The target was an oxidoreductase of the SDR (short-chain dehydrogenase/reductase) family from Pseudomonas, possibly one domain of it. Its site spanned helices bearing both hydrophobic and charged side chains, a strand and neighbouring loops, which a 93-residue minibinder faced with three strands. All structures and binding outcomes here were predicted, with no affinity measurements behind them.

Target sequence: MQKLIVTGAANGIGRATVEKAIEAGYFVIGTDKDAAGLKALTHRYGDDVLDTQVADFTDDAVIKRFIPEIYARHQSIYALINNAGIYHGKSIYAYSDDEVDDILNVNLKALVYLSKDFAEREMRHEASRCIVNIASVAGEVGSCDALYPRSGR

Starting binder: SSFKLENLPIRTFVVEINDDYYLVFIMKIGDKLRMVLWELDADEPEYEILSVELLPDGKTVRARVRAKASGKEYIVDVVIDGNRATATLRPAN

In silico complex, binder last:
Amino acid sequence: MQKLIVTGAANGIGRATVEKAIEAGYFVIGTDKDAAGLKALTHRYGDDVLDTQVADFTDDAVIKRFIPEIYARHQSIYALINNAGIYHGKSIYAYSDDEVDDILNVNLKALVYLSKDFAEREMRHEASRCIVNIASVAGEVGSCDALYPRSGR
Amino acid sequence: SSFKLENLPIRTFVVEINDDYYLVFIMKIGDKLRMVLWELDADEPEYEILSVELLPDGKTVRARVRAKASGKEYIVDVVIDGNRATATLRPAN
């Protein structure tokens, strides 16, 4: 059973992504700052298909330890699906230059750091891996961008 | 599928440049393209991103960067083809 990490998993698009991934036969590692929302997911789905971890990515220490903590319990993760903290209530296309700096320092930092830590651990595998970034409020899922540009390792 | 800024504003790749591997984020924030370029073995990014643009071919993202250690400027071209990318780095002369 292939494993996926889903951030922002407790509500909205992230929760729908978790539910669809489980229906498609994936094991899901769901994370969110909303512990009650994650508990509702674990009440609905058994631990044979779902593992959850509460994480608040406004805390730099949480960002830095998150991927290592996941890998203490799991191995060979196929994909990272980034959803948490990416949207401020307006289209990403509408941000100014000053807002870009704020976005990178507050909301996109987790995407970059988690993706880097994930890539460092998974780029050595023979099977392909990918990162998916969810950037649309309409629920569009981005393409599975290849972690490595060439076939094999 | 082709890269389209309006539909997929954030793309993430691992690329090889001179035998080193880099995480590359390409995103549109506001009306500007932004890039993160970060070697996987490095604790911090080695380059400051000075500018980012999409070339007329619709698939090459060009960044002008400054090496933090030397202050020298380079051109990084990231060529996107479907769900994969390749990259090159050259002096900005």
């Amino acid at each position: 059973m292939q494993k996926l990490i889903v951030t922002g998993a407790a509500n909205g698009i992230g929760r729908a992504t978790v539910e669809k991934a489980i229906e498609a036969g994936y094991f899901v590692i769901g994370t969110d700052k909303d512990a009650a929302g994650l508990k509702a997911l674990t009440h609905r789905y058994g631990d044979d298909v779902l593992d959850t971890q509460v994480a608040d990515f406004t805390d730099d220490a949480v960002i830095k330890r998150f991927i290592p903590e996941i890998y203490a319990r799991h191995q060979s993760i196929y994909a990272l699906i980034n959803n948490a903290g990416i949207y401020h209530g307006k289209s990403i296309y509408a941000y100014s230059d000053d807002e870009v700096d704020d976005i990178l320092n507050v909301n996109l930092k987790a995407l970059v750091y988690l993706s880097k830590d994930f890539a460092e651990r998974e780029m050595r595998h023979e099977a392909s891996r990918c990162i998916v970034n969810i950037a649309s409020v309409a629920g569009e899922v981005g393409s599975c961008d290849a972690l490595y540009p060439r076939s094999g390792r | 599928s082709s890269f389209k800024l309006e539909n997929l504003p954030i793309r993430t790749f691992v690329v090889e440049i001179n035998d080193d591997y880099y995480l590359v984020f390409i995103m549109k924030i506001g009306d500007k393209l932004r890039m993160v370029l970060w070697e996987l073995d490095a604790d911090e990014p080695e380059y400051e991103i000075l500018s980012v643009e999409l070339l007329p071919d619709g698939k090459t993202v060009r960044a002008r960067v400054r090496a933090k250690a030397s202050g020298k400027e380079y051109i990084v071209d990231v060529v996107i083809d479907g769900n994969r990318a390749t990259a090159t780095l050259r002096p900005a002369n």

Each variant mutated the best binder so far, the incumbent, and was compared with it.

The first variant combined Y21W, R34F and L40E. Tyr21 had touched the target's Met123 and Arg150, Arg34 its Asp97 and Val100, and Leu40 its Lys116, Ala119, Glu120 and Met123. Predicted affinity decreased sharply. No reliable binding mode emerged, though a glutamate near the target's Glu120 may have been repelled.

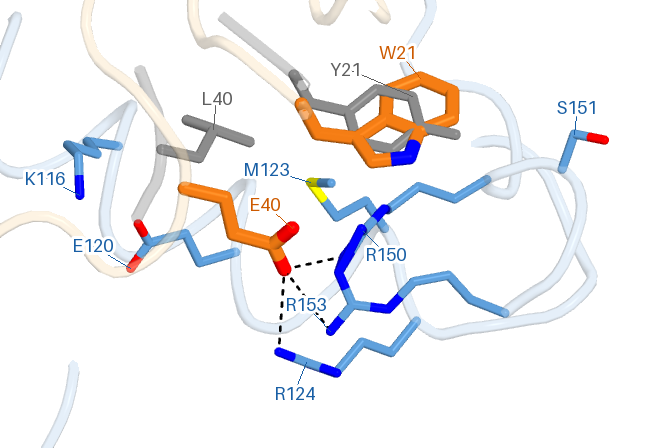
L40E and Y21W near the target's Glu120, Met123 and Arg150, with old side chains gray, new ones orange and target residues blue. Dashes in these pictures mark polar contacts in a single prediction; the text counts only contacts that most of the models share.

Next came L5V and N83W. Leu5 had no lasting contact, while Asn83 hydrogen-bonded to the backbone of the target's Cys144 and Ala146. The pair was predicted to be neutral. Trp83 lay against Ala146, so packing perhaps offset the lost hydrogen bonds.

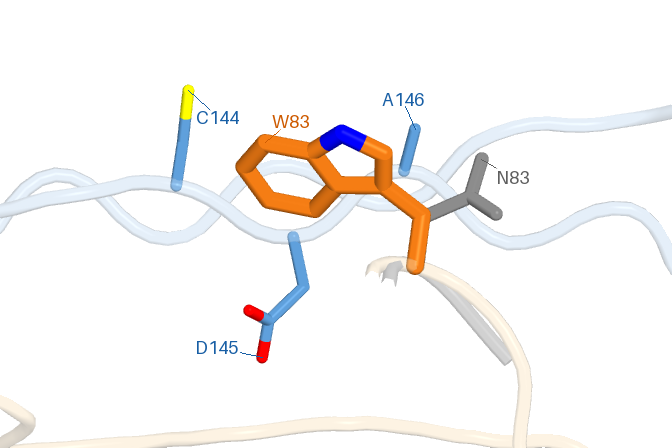
N83W beside the target's Cys144, Asp145 and Ala146.

W38Y and L40R altered adjacent helix contacts: Trp38 had rested on the target's Val112, Tyr113 and Lys116, and Leu40 around its Ala119. A large predicted loss followed. The complex could not be modelled reliably; added polarity on this partly hydrophobic surface was one possible cause.

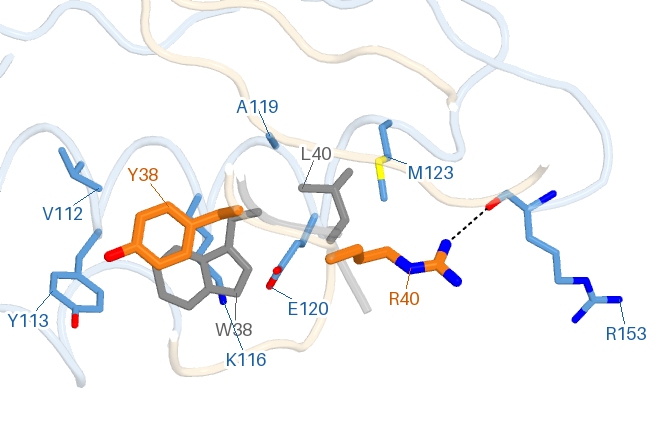
L40R and W38Y near the target's Val112, Lys116 and Met123.

I29Y and G30M were tried with another Leu40 mutation, L40Q. Ile29 had nestled among the target's Ile92, Val100 and Ile103, and Gly30 had grazed its Ile92, Tyr93 and Tyr95. The predicted effect was negative. The binder's placement was uncertain, leaving crowding by the larger residues only a guess.

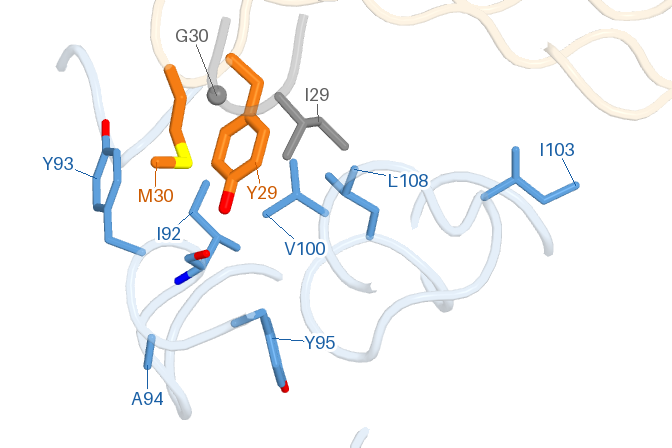
I29Y and G30M near the target's Ile92, Tyr95 and Val100.

N7G and G30I changed two loops near the target's Tyr93, which Asn7 had held through a backbone hydrogen bond and Gly30 had brushed. This was predicted to be severely damaging. No dependable pose resulted, but loop glycines often adopt conformations that branched isoleucine cannot.

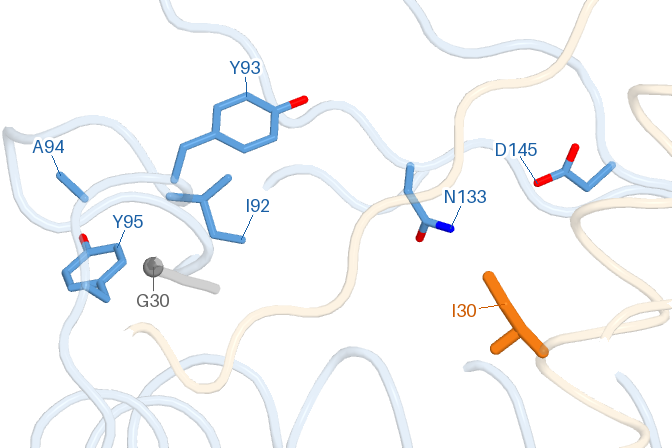
G30I, overlaid on the earlier design's pose, near the target's Ile92, Tyr93 and Tyr95.

P9F replaced a proline skimming the target's Tyr93 and Ala135, and R34Y removed the arginine paired with its Asp97. Predicted affinity was essentially unchanged. Phe9 found no steady partner, while Tyr34 met the target's Leu104, suggesting that packing could substitute for this salt bridge.

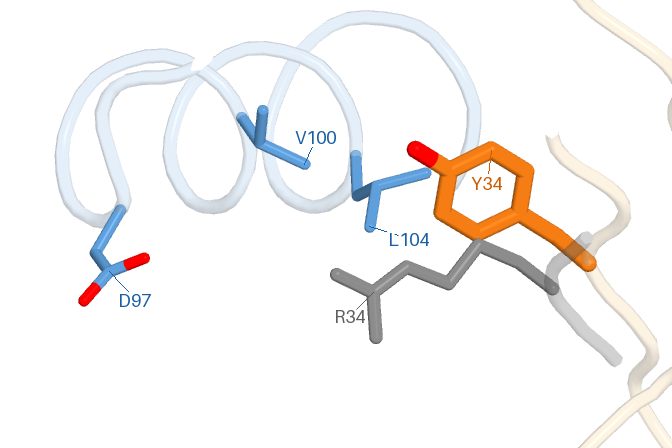
R34Y with the target's Asp97, Val100 and Leu104.

In N7I, K28R and W38D, the first two positions had contacted the target's Tyr93, and Trp38 had covered its Val112, Tyr113 and Lys116. The combination was predicted to be deleterious. The model gave no trustworthy arrangement, although a small, charged aspartate seemed a poor replacement for an aromatic surface.

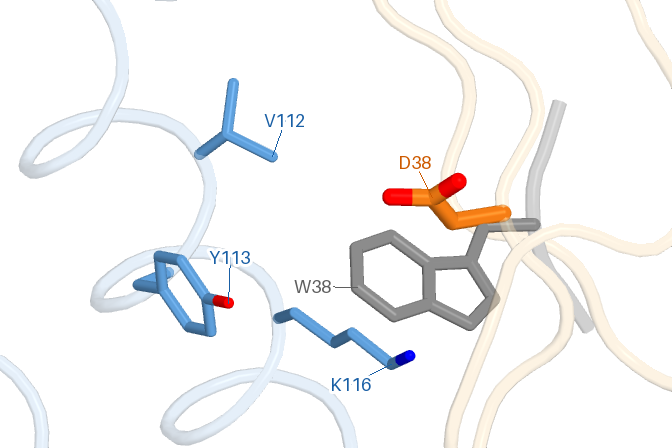
W38D facing the target's Val112, Tyr113 and Lys116.

E6N changed a glutamate at the fringe of the target's Tyr93, and F25V shrank a side chain lying on its Leu111 and Val112. Predicted affinity increased, and this variant became the incumbent. Asn6 had no steady contact and Val25 only grazed those two residues, so the contacts did not explain the gain. Less bulk may have let the sheet settle more comfortably.

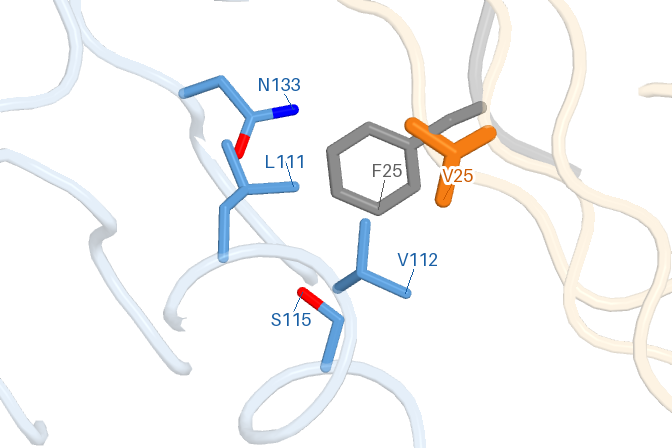
F25V opposite the target's Leu111 and Val112.

On that background came N7G, W38F and E39K. Asn7 now only brushed the target's Tyr93 and Glu140, Trp38 kept its three partners, and Glu39 skimmed the target's Lys116. These mutations were predicted to be tolerated, and the incumbent stayed. Phe38 reached the same residues as tryptophan, implying that a smaller hydrophobic ring sufficed.

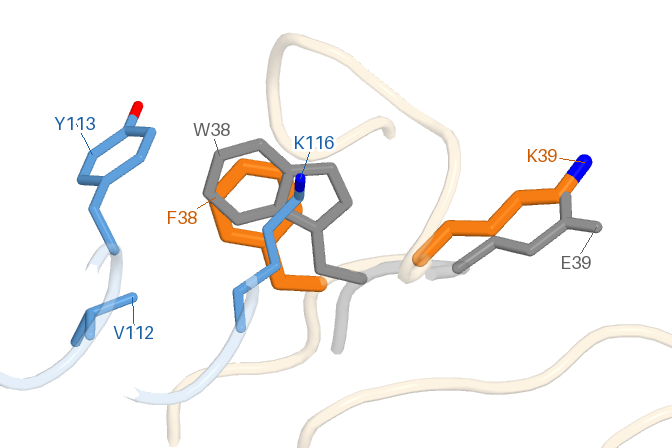
W38F and E39K beside the target's Val112, Tyr113 and Lys116.

L23F and L40Y put rings in place of leucines, one on the target's Ser115 and Lys116, the other spanning its Lys116, Ala119, Glu120 and Met123. The predicted effect was strongly negative. Phe23 added the target's Val112, but Tyr40 lost Ala119, and the backbone hydrogen bonds from binder positions 40 and 42 to Lys116 disappeared. The extra bulk may have lifted this loop.

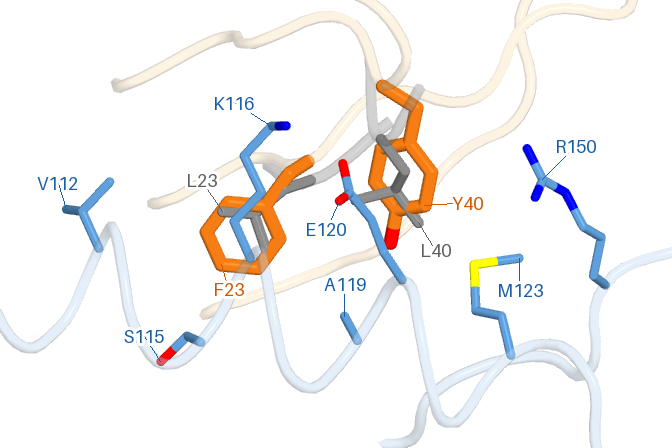
L40Y and L23F along the target's Ser115, Lys116, Glu120 and Met123.

L23F returned alongside F3D, which removed a ring resting on the target's Glu140. The result was a predicted loss. Asp3 made no lasting contact, and although Phe23 kept leucine's partners, the binder's Leu40 lost its hold on the target's Lys116 and Ala119. A ring at 23 may therefore have disturbed that loop in both variants.

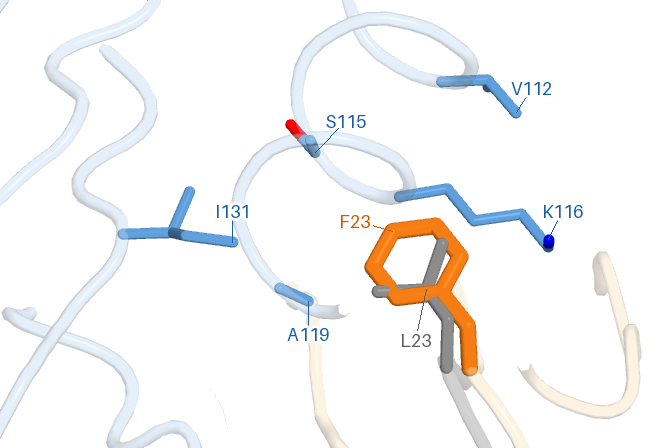
L23F near the target's Ser115, Lys116 and Ala119.

I29N, R34E and N83R came together. Ile29 had packed against the target's Ile92, Val100, Ile103 and Leu104, Arg34 against its Val100, and Asn83 had bonded to its Cys144 and Ala146. Predicted affinity decreased steeply. The binder shifted, with Asn29 and Glu34 disengaged and Arg83 barely in contact. Abandoning the hydrophobic cluster at 29 probably contributed.

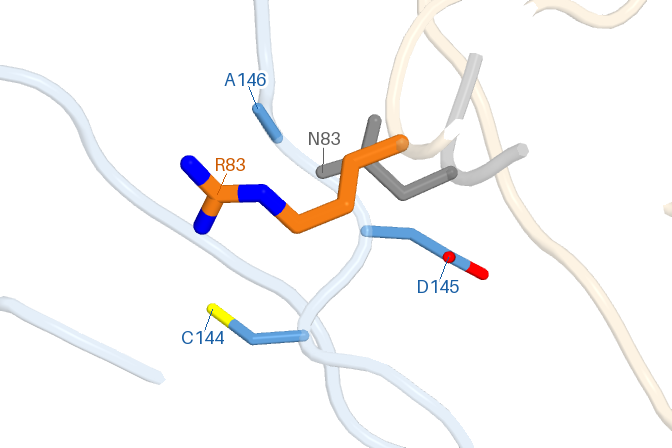
N83R near the target's Cys144, Asp145 and Ala146.

R11Q, V14Y and L40N followed. Arg11 had bonded to the target's Ser143 and Asp145, Val14 had touched its Leu147, and Leu40 had lain around its Ala119. The set was predicted to be damaging. Tyr14 additionally reached the target's Ala119 and Met123, but Gln11 could not form the salt bridge and Asn40 kept only Glu120, which apparently outweighed the new packing.

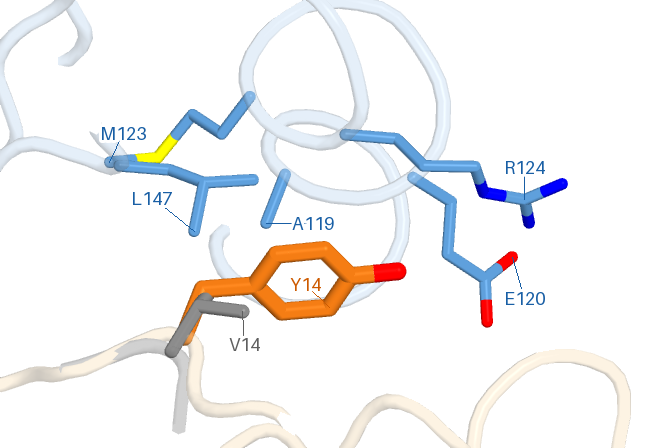
V14Y among the target's Ala119, Met123 and Leu147.

Another variant paired I10Y with L40D. Ile10 had contacted the target's Tyr87, Leu111 and Asn133, with a backbone hydrogen bond to the last, while Leu40 held its usual helix patch. This was predicted to be highly deleterious. Tyr10 lost that bond and Tyr87. Asp40 formed a salt bridge with the target's Arg124 but sat near its Glu120, so repulsion may have added to the cost.

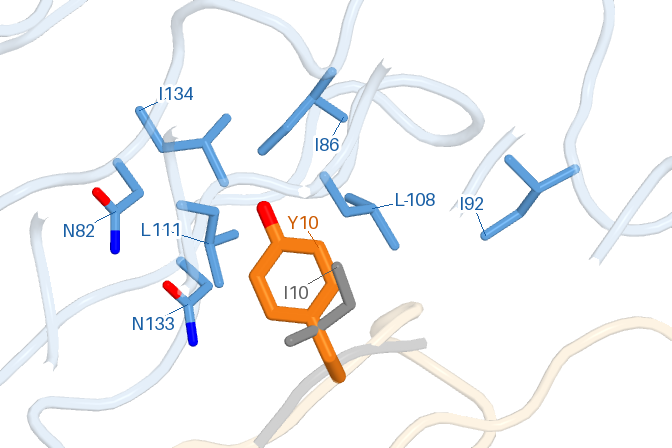
I10Y near the target's Ile86, Leu111 and Asn133.

R11G and N83D both concerned one target loop, where Arg11 had engaged Ser143 and Asp145, and Asn83 had engaged Cys144 and Ala146. Predicted affinity decreased. The binder moved, and both new residues merely brushed the loop. Removing a positive charge and adding a negative one near the target's Asp145 was a plausible cause.

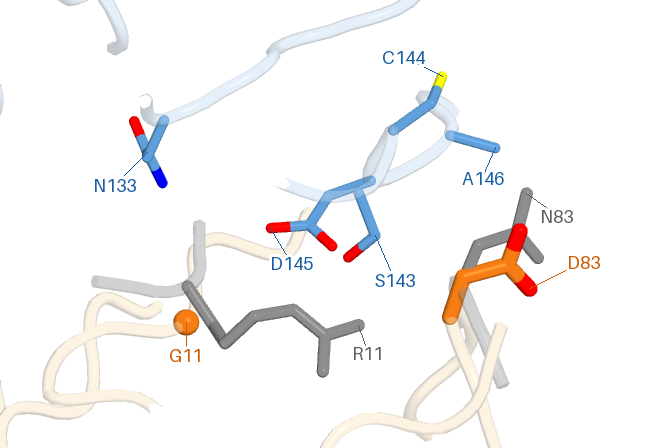
N83D and R11G beside the target's Ser143, Cys144, Asp145 and Ala146.

L8P, P9Q and W38F were then combined. Leu8 had grazed the target's Tyr93, Gly142 and Ser143, Pro9 had rested on its Ile92 and Tyr93, and Trp38 on its Val112, Tyr113 and Lys116. A large predicted gain made this the incumbent. Pro8 and Gln9 touched little and Phe38 kept tryptophan's partners, but the binder shifted: its Ile10 and Met27 both reached the target's Leu108, and Ile10 also met Ala135. Moving the proline may have reseated the first strand, though no mutation was tested alone.

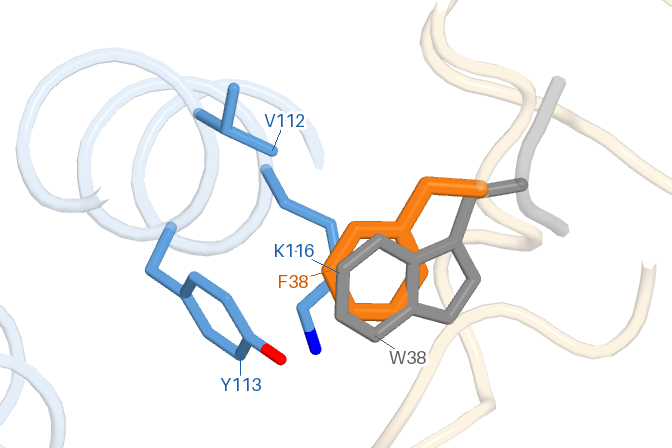
W38F against the target's Val112, Tyr113 and Lys116.

From there, Q9K and I10L were tried. Gln9 had skimmed the target's Ala135, while Ile10 sat among its Ile86, Leu108, Leu111, Asn133 and Ala135. The predicted effect was markedly negative. Lys9 remained peripheral, and in a shifted pose Leu10 kept only Leu111 and Asn133, without the backbone hydrogen bond. Isoleucine's strand-favoring, branched shape seemed to matter beyond hydrophobicity.

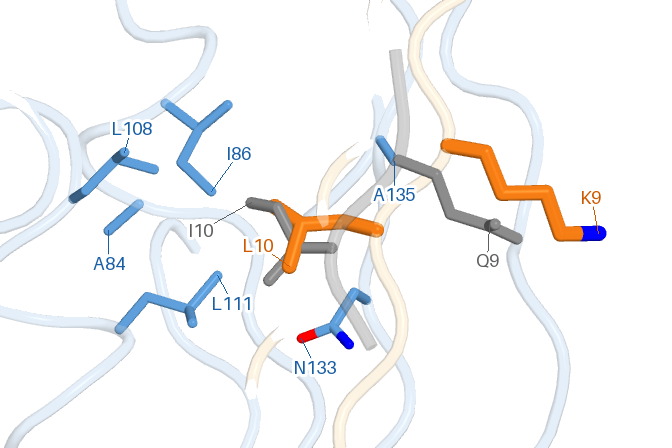
I10L and Q9K near the target's Ile86, Leu108, Asn133 and Ala135.

P8V, I10Q and T12H changed the same stretch. Pro8 had brushed the target's Ile92 and Ala135, Ile10 had filled the pocket by its Leu108, and Thr12 had touched its Ile131 and Asp145. Predicted affinity decreased greatly. Val8 packed on Ile92 and His12 added the target's Leu111 and Asn133, but polar Gln10 hardly engaged the pocket, probably the greater cost.

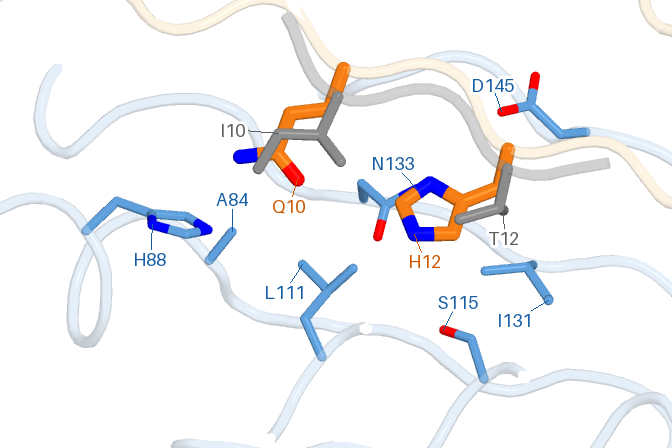
I10Q and T12H near the target's Leu111, Ile131, Asn133 and Asp145.

The best design carried E6N, L8P, P9Q, F25V and W38F. It was predicted to bind far better than the starting binder, with a confidently modelled interface.

Final binder: SSFKLNNPQIRTFVVEINDDYYLVVIMKIGDKLRMVLFELDADEPEYEILSVELLPDGKTVRARVRAKASGKEYIVDVVIDGNRATATLRPAN

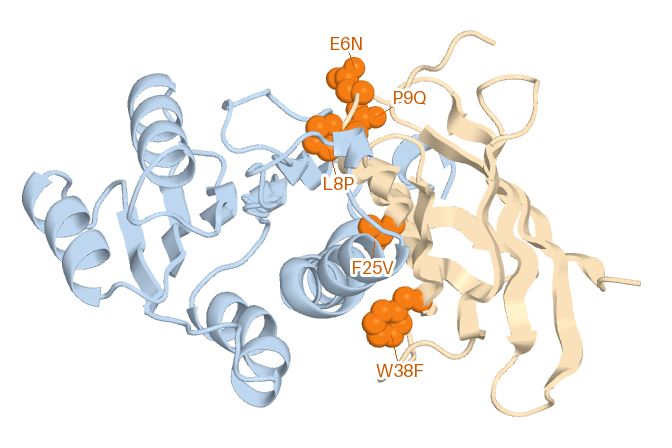
The final complex, with the target pale blue, the binder pale orange and side chains differing from the start as orange spheres.

Overall, the predictions favored closely fitting hydrophobic side chains: binder Ile10 by the target's Leu108 and Asn133, Met27 and Ile29 by its Ile103, and Leu40 by its Ala119 and Met123. Every variant replacing Ile10, Ile29 or Leu40 was a predicted loss, although each carried other mutations. Along the target helix bearing Val112 and Lys116, they favored moderate bulk on the binder, with leucine at 23, valine at 25 and phenylalanine at 38.

Among polar contacts, the predictions favored keeping binder Arg11 against the target's Asp145, along with the backbone hydrogen bonds to its Asn133 and Lys116. Binder positions 34 and 83 accepted certain aromatic residues, and proline at 8 with glutamine at 9 accompanied the largest predicted gain. The predictions argued against polar residues at 10, 29 or 40, rings at 10 or 23, bulky replacements for Gly30, and new acidic side chains near the target's Glu120 or Asp145.